Designing an antibody Fv against a DUF1540 domain

How does an antibody hold a surface made mostly of loops, where acidic and basic side chains lie close together among a few nonpolar ones? That is the problem posed by this site on a DUF1540 domain-containing protein from Lachnospiraceae. A charge on the binder may suit one neighbor and repel the next, and a nonpolar group has to fit the space available.

Target sequence: MATLSCDAKNCMHNDAPYCCISHICVGGTKAMTEAETCCDNFKEKGSMAMNSACGQSRPNPMVDIECKACHCVYNENYHCRAEAVNICGPSASVCDETRCATFQAK

Starting Fv: VH: QVQLQQSGAELARPGASVKLSCKASGYDFTGPHYNWVKQRTGQGLEWIGEIFPEIDDIYYNEKFKGKATLTADKSSSTAYMQLSSLTSEDSAVYFCTRLVGVLGERVAYFDYWGQGTLVTVSA VL: QAVVTQESALTTSPGETVTLTCRSSTGALRDGTTANWVQEKPDHLFTGLIGGTSTRVPGVPARFSGSLIGDKAALTITGAQTEDEAIYFCALVSRKSTVFGGGTKLTVL

This is the structural model for those sequences.
Amino acid sequence: MATLSCDAKNCMHNDAPYCCISHICVGGTKAMTEAETCCDNFKEKGSMAMNSACGQSRPNPMVDIECKACHCVYNENYHCRAEAVNICGPSASVCDETRCATFQAK
Amino acid sequence: QVQLQQSGAELARPGASVKLSCKASGYDFTGPHYNWVKQRTGQGLEWIGEIFPEIDDIYYNEKFKGKATLTADKSSSTAYMQLSSLTSEDSAVYFCTRLVGVLGERVAYFDYWGQGTLVTVSA
Amino acid sequence: QAVVTQESALTTSPGETVTLTCRSSTGALRDGTTANWVQEKPDHLFTGLIGGTSTRVPGVPARFSGSLIGDKAALTITGAQTEDEAIYFCALVSRKSTVFGGGTKLTVL
């Protein structure tokens, strides 16, 4: 579990600065820089399947973070052990336009 | 020494399936991403997909979804690609190559390629 | 889906500097996408040259260098050799996909 802050305001899960879902996966098995990571759970508002996940529960800054970015210093067996994580993507319309700004290569 | 040894040529009829192999040696099989690439005679290269065997993370070129299936067997250090419902359009040489991450350089690159496997589909 | 465009053919002479280019149909490379360069010699002999846009694969001669020029990735051969006659492919590698260009046939006369 980590404190999550996310500025991807175009994500259906975003309740700025919080994420409404309790589990995310950071993608980027090839990532050597933060720009090569992404939030796999990003979903642009206005998609066919969009109902707000945020309507069901109170925002909780503590999120369970799986991480495919195995070259990150905070990655322990594909889980993030950082105390706080920042996801960046203020103009994102697709997953690949998001990134984990907390990523640090080993 | 690093080596990617591909399986031998395949001759198949339309509608059949073939499974190609790419055996890695000389390094830890689970470190790289294994990529499959198609080259038709006189044509450029088409990327088919990649697999990261450590966690079975797989991505396909949309053109090859339903055509190609990537798998890997860690115990034999072998990546596989199955091609299904073969047509004459699938006749090509297929290559495997590894994409390897280098922490000190903070980059990834293709370095070693298999020798290629010829697939011929004819009636 | 992006299309990667390369010159179809270039001709140079031994000792000359030649630059091959690689352009994505979507314009400038996005953050998190890098260019890779691969050489093909007869018969299907592939060798990786450059990854991460500018990093040489170990063992690749120093005359090969990679860079960005505007929106394009570039492979520069400084002082071309006759053995550099080959087909050169650009590959744009991103998180979830790789796209190869059509290849540039380099002739060294």

Binder residues are marked VH or VL, and all others belong to the target. Numbering runs sequentially along each chain and follows no antibody scheme. Every structure here, and every gain, loss or tie, is a computational estimate rather than a measurement. Each trial makes one substitution in the reference, the best design so far, which at first is the starting Fv.

1. Is VH A108I predicted to weaken or strengthen association with the target? It does neither, and the reference stays. VH Ala108, in CDR-H3, has no lasting contact with the target. Isoleucine reaches Lys30, but VH Leu99 loses its packing there, and VL Arg95 loses a hydrogen bond to the Glu36 backbone. The new contact seems merely to replace an old one.

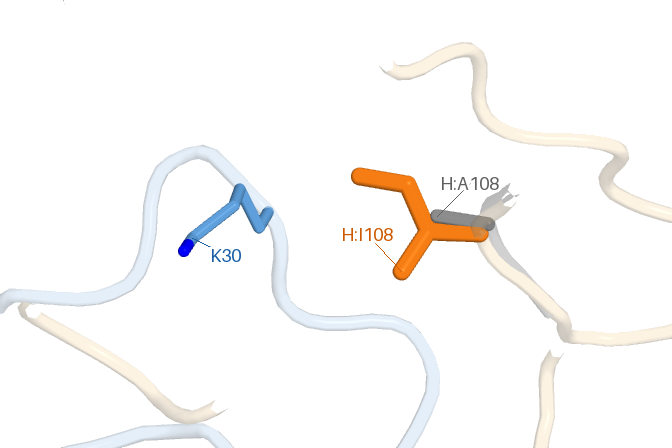
VH A108I beside Lys30, with the old side chain in gray, the new one in orange and target residues in blue. Each close-up shows one of several predicted models, with close polar atoms joined by dashes; the description keeps to bonds found in a majority of the models.

2. How does VL G32D rate for predicted binding? Very harmful, most likely, so it is dropped. VL Gly32, in CDR-L1, only grazes Ala35 and Glu36, and with aspartate there the complex cannot be modelled reliably. A carboxylate so near Glu36 may be repelled, or the loop may need glycine's small size and flexibility.

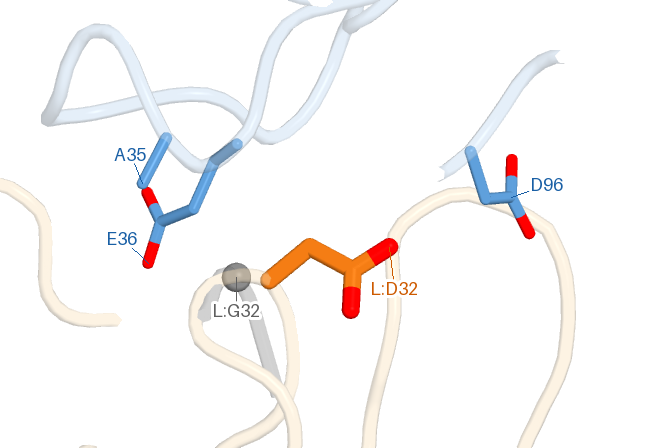
VL G32D laid onto the reference pose, with Ala35, Glu36 and Asp96.

3. Where should VH F52T rank against the reference in predicted binding? Far below it. The ring of VH Phe52, in CDR-H2, rests against Thr29 and Cys70, whereas the threonine variant finds no dependable binding position. A short, polar side chain probably cannot cover the same surface. Phenylalanine stays.

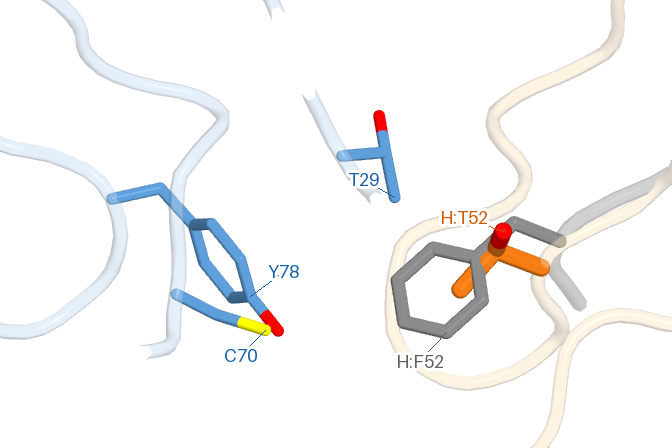
VH F52T with Thr29, Cys70 and Tyr78.

4. Is VL R95D expected to hurt binding? Yes, severely, and it is discarded. VL Arg95, in CDR-L3, lies against Glu36, Thr37, Cys38 and Asp96. It hydrogen-bonds to the backbones of Ala35, Glu36, Thr37 and Asp96, while its own backbone bonds to Lys30. The aspartate variant has no trustworthy placement, plausibly because it puts a short, negative side chain among the target's acids.

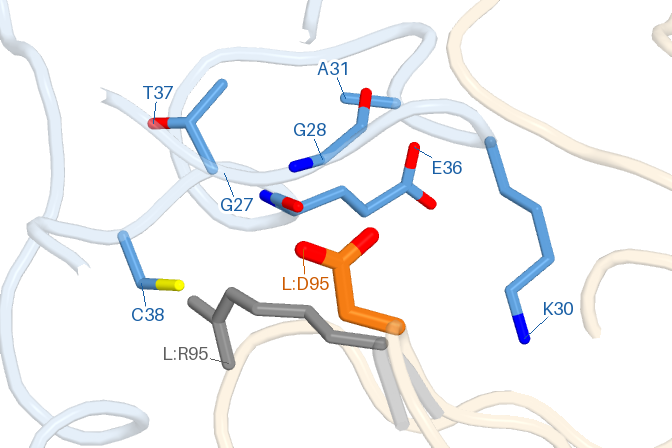
VL R95D laid onto the reference pose, with nearby residues including Lys30, Glu36, Thr37 and Cys38.

5. Is VH L103E predicted to strengthen or weaken binding? To strengthen it, and this variant becomes the reference. VH Leu103, in CDR-H3, sits against Met32 and His71. Glutamate keeps those contacts, adds a hydrogen bond to His71 and reaches Lys106. Its methylene groups can still pack, while its carboxylate probably suits the histidine and the nearby positive charge. The gain comes despite the loss of a salt bridge between VL Lys96 and Asp40.

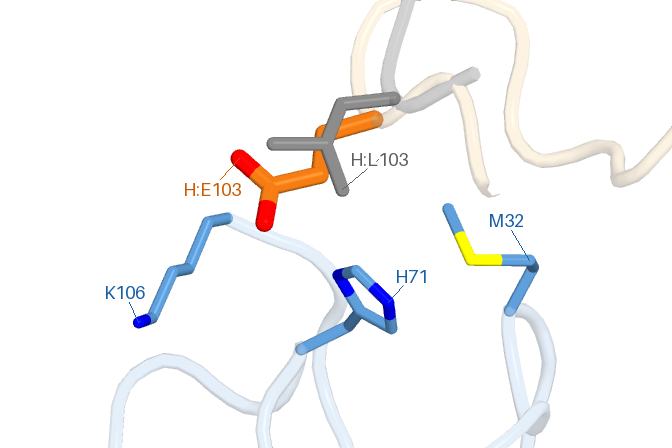
VH L103E with Met32, His71 and Lys106.

6. Does VH G104D weaken or strengthen the modelled association? Neither, so glycine is kept. At this CDR-H3 position, neither glycine nor aspartate makes a sustained contact with the target. Although it is next to VH Glu103, the added acid apparently has nothing to pair with or be repelled by.

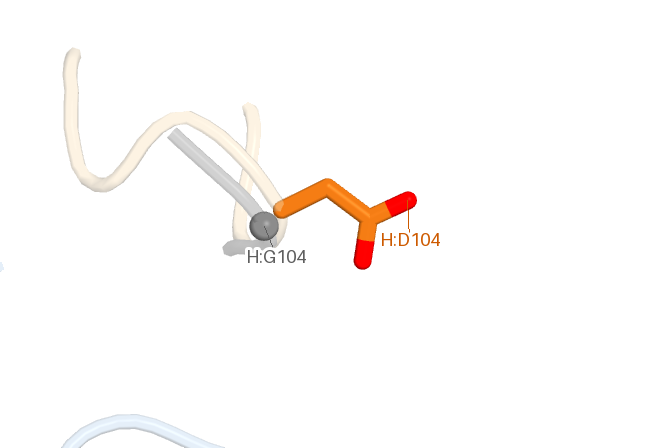
VH G104D, with no target residue near enough to be drawn.

7. What is the verdict on VH I55G for predicted binding? Strongly harmful, most likely, and the reference stands. VH Ile55, in CDR-H2, nestles against Lys68 and Tyr78. With glycine, the docking becomes uncertain. Removing the side chain presumably takes away nonpolar cover for the tyrosine ring and the lysine's hydrocarbon stem, and it may also loosen the loop.

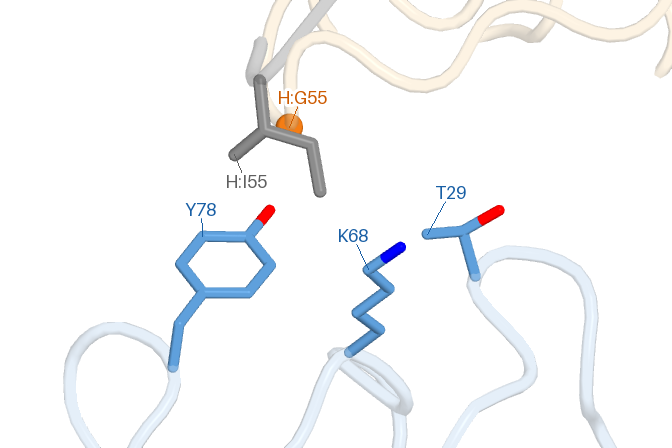
VH I55G laid onto the reference pose, with Thr29, Lys68 and Tyr78.

8. How should VH E54I be ranked for expected binding? Below the reference, which is retained. VH Glu54, also in CDR-H2, both touches Tyr78 and hydrogen-bonds to it. Isoleucine preserves the packing but cannot make that bond, which suggests that nonpolar contact alone is not enough here.

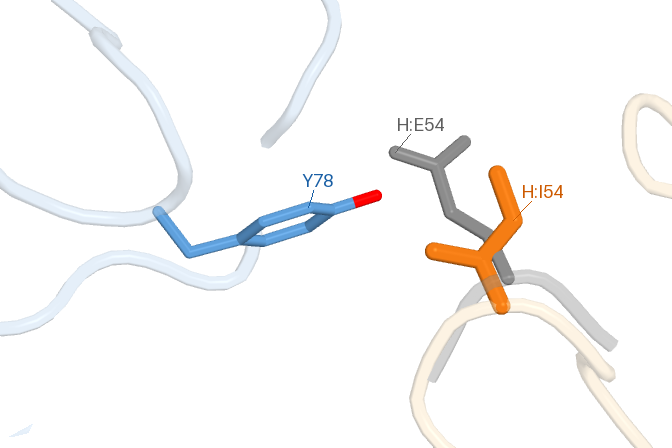
VH E54I with Tyr78.

9. Does VL R95I hurt predicted binding? No, it helps, and it joins VH L103E in the new reference. Since trial 5, VL Arg95 has been modelled differently, touching Gly28 and Cys38 and forming salt bridges with Asp40 and Asp96. Isoleucine gives these up and fits against Glu36, Thr37, Cys38 and Asp96, while VL Lys96 regains its salt bridge to Asp40. Positive charge is thus not required at this position. A compact, uncharged side chain may fill the space well and leave Asp40 free for the neighboring lysine.

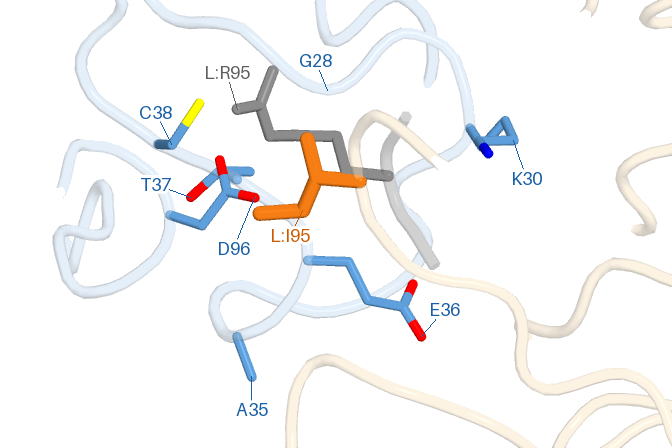
VL R95I among residues including Gly28, Glu36, Thr37, Cys38 and Asp96.

10. Is VL D31E predicted to strengthen or weaken binding? Neither; it stays about the same, and aspartate remains. VL Asp31, in CDR-L1, contacts Ala35 and forms a salt bridge with Arg99. Glutamate does likewise, so the flexible arginine seems able to meet an acid of either length.

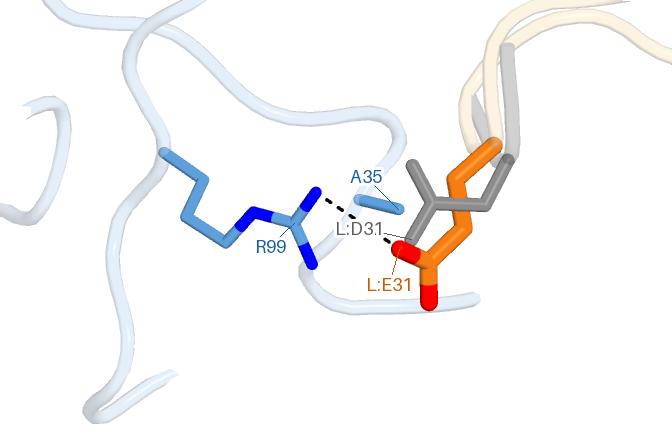
VL D31E with Ala35 and Arg99.

11. Does VL I95F weaken or strengthen the computed association? It weakens it greatly, so isoleucine stays. Where VL Ile95 fits against Glu36, Thr37, Cys38 and Asp96, phenylalanine yields no convincing model of the complex. Being nonpolar is evidently not sufficient. The space may accept a compact branch or a flexible arginine but not a broad, rigid ring.

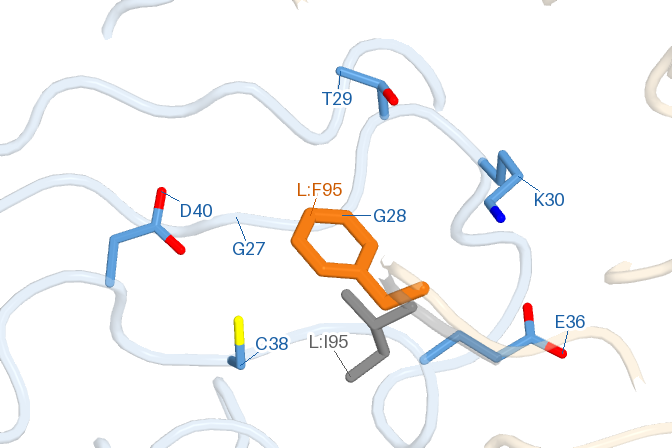
VL I95F laid onto the reference pose, with residues including Gly28, Glu36, Cys38 and Asp40.

12. How does VH V107E rate as a change to predicted binding? Harmful, most likely, and it is not kept. VH Val107, in CDR-H3, just brushes Met32, while glutamate brings a negative charge close to Glu36. VH Glu103 loses its hydrogen bond and packing with His71, and VH Arg106 leaves Ala105. The backbone of VL Ile95 does gain a hydrogen bond to Lys30, but repulsion may be unsettling CDR-H3 by more than that repays.

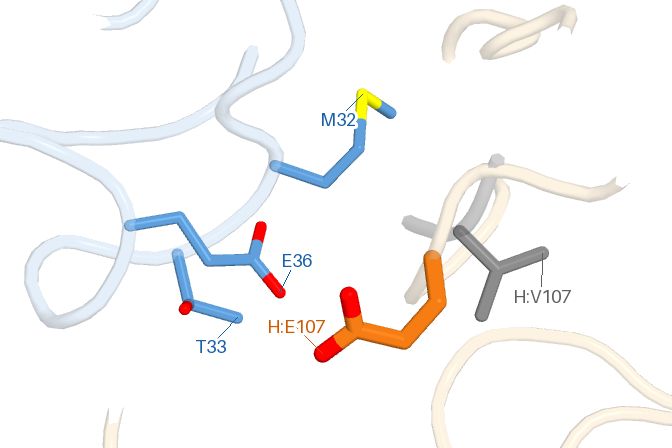
VH V107E with Met32, Thr33 and Glu36.

13. Where does VH E54D rank in predicted binding? Level with the reference, which is unchanged. Aspartate keeps both the packing and the hydrogen bond that glutamate makes with Tyr78, although VL Ile95 loses touch with Thr37. Taken with trial 8, this suggests that the carboxylate matters more than the length of its stem.

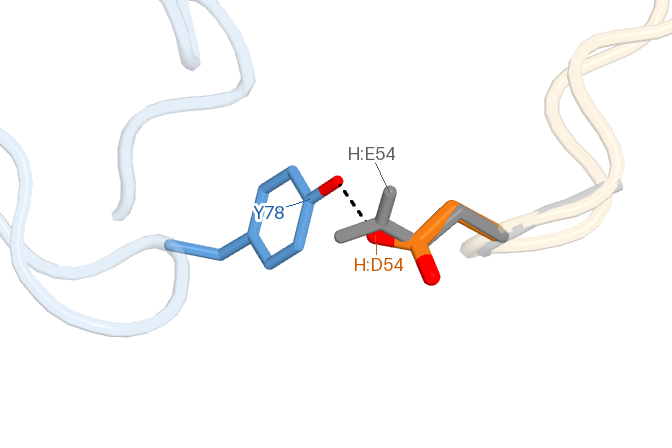
VH E54D with Tyr78.

14. Does VH A108I, made in the current reference, hurt predicted binding? No, binding is essentially unchanged, and alanine stays. VH Ala108 now makes glancing contact with Met32. As in trial 1, isoleucine meets Lys30 while VH Leu99 loses it, and this time VL Ile95 also parts from Thr37. The two CDR-H3 side chains appear to compete for the same surface.

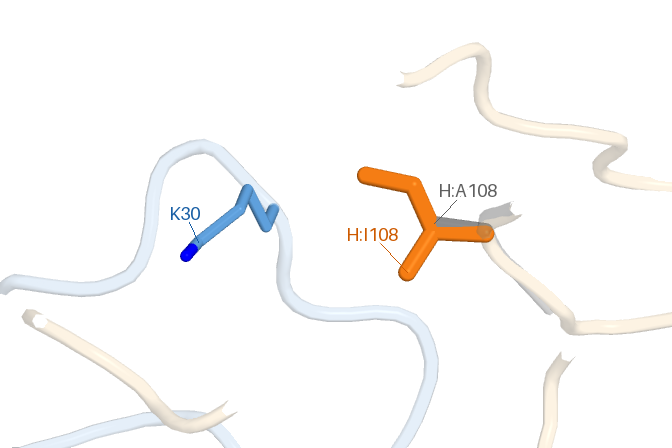
VH A108I with Lys30.

15. Is VH E54Y predicted to strengthen or weaken binding? To weaken it, so glutamate is kept. Tyrosine lies against Tyr78 without the hydrogen bond that glutamate makes, despite having a hydroxyl, and VL Ile95 loses its contact with Thr37. That contact also goes in the neutral trial 13, so the missing hydrogen bond is the likelier cause.

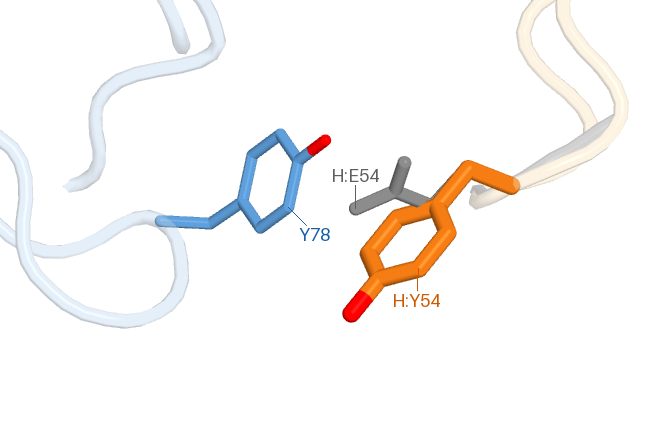
VH E54Y with Tyr78.

16. Does VH R106G weaken or strengthen the expected association? It does neither, and the reference holds. VH Arg106, in CDR-H3, leans on Ala105, whereas glycine only skims Met32 and Thr33. A backbone-to-backbone hydrogen bond appears between VH Gly104 and Lys106, and VL Ile95 loses Thr37. Either the arginine contributes little or the new bond makes up for it.

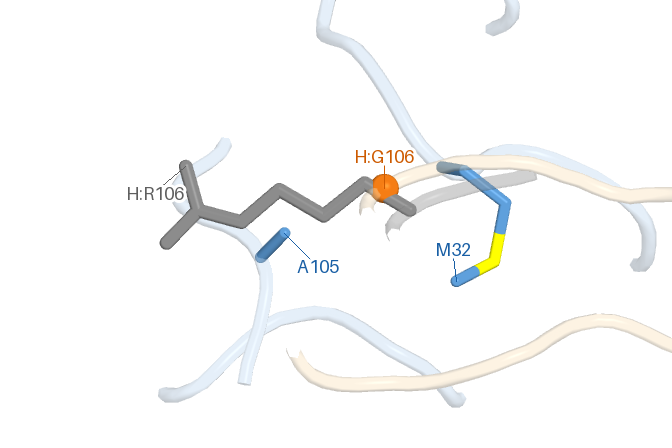
VH R106G with Met32 and Ala105.

The best design is the reference from trial 9, carrying VH L103E and VL R95I. It is predicted to bind far better than the starting Fv, and its interface is modelled with confidence.

Final Fv: VH: QVQLQQSGAELARPGASVKLSCKASGYDFTGPHYNWVKQRTGQGLEWIGEIFPEIDDIYYNEKFKGKATLTADKSSSTAYMQLSSLTSEDSAVYFCTRLVGVEGERVAYFDYWGQGTLVTVSA VL: QAVVTQESALTTSPGETVTLTCRSSTGALRDGTTANWVQEKPDHLFTGLIGGTSTRVPGVPARFSGSLIGDKAALTITGAQTEDEAIYFCALVSIKSTVFGGGTKLTVL

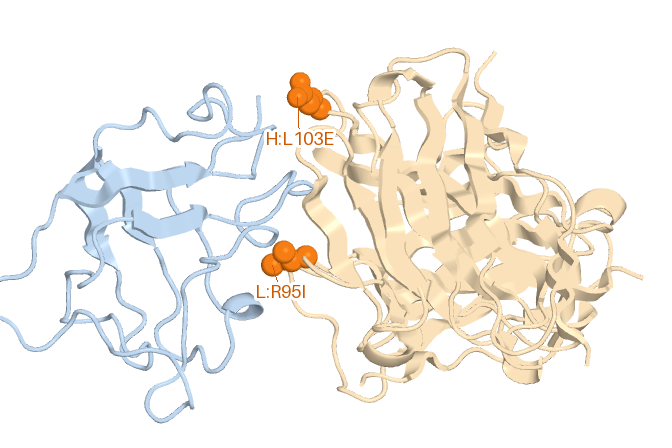
The final complex, with the target in pale blue, the binder in pale orange and the side chains that differ from the start as orange spheres.

What, then, does this target want from a binder? In CDR-H2, the predictions favor substantial nonpolar side chains, with VH Phe52 against Thr29 and Cys70 and VH Ile55 against Lys68 and Tyr78. Beside them, VH position 54 does best with an acid of either length that hydrogen-bonds to Tyr78. They also favor glutamate over leucine at VH position 103, next to His71 and Lys106, and a compact isoleucine at VL position 95, with VL Lys96 paired to Asp40. Either acid serves at VL position 31, opposite Arg99.

The model also surrounds Lys30 with VH His33, VH Glu50, VH Leu99, VL Val93 and VL Ser94, and pairs VH Asp57 with Lys68, though no trial tests these positions. The substitutions tried at VH positions 104, 106 and 108 make little predicted difference. The predictions argue against acids near Glu36, at VL positions 32 and 95 or VH position 107. They also disfavor a phenylalanine ring at VL position 95, small replacements for VH Phe52 or VH Ile55, and loss of the hydrogen bond to Tyr78.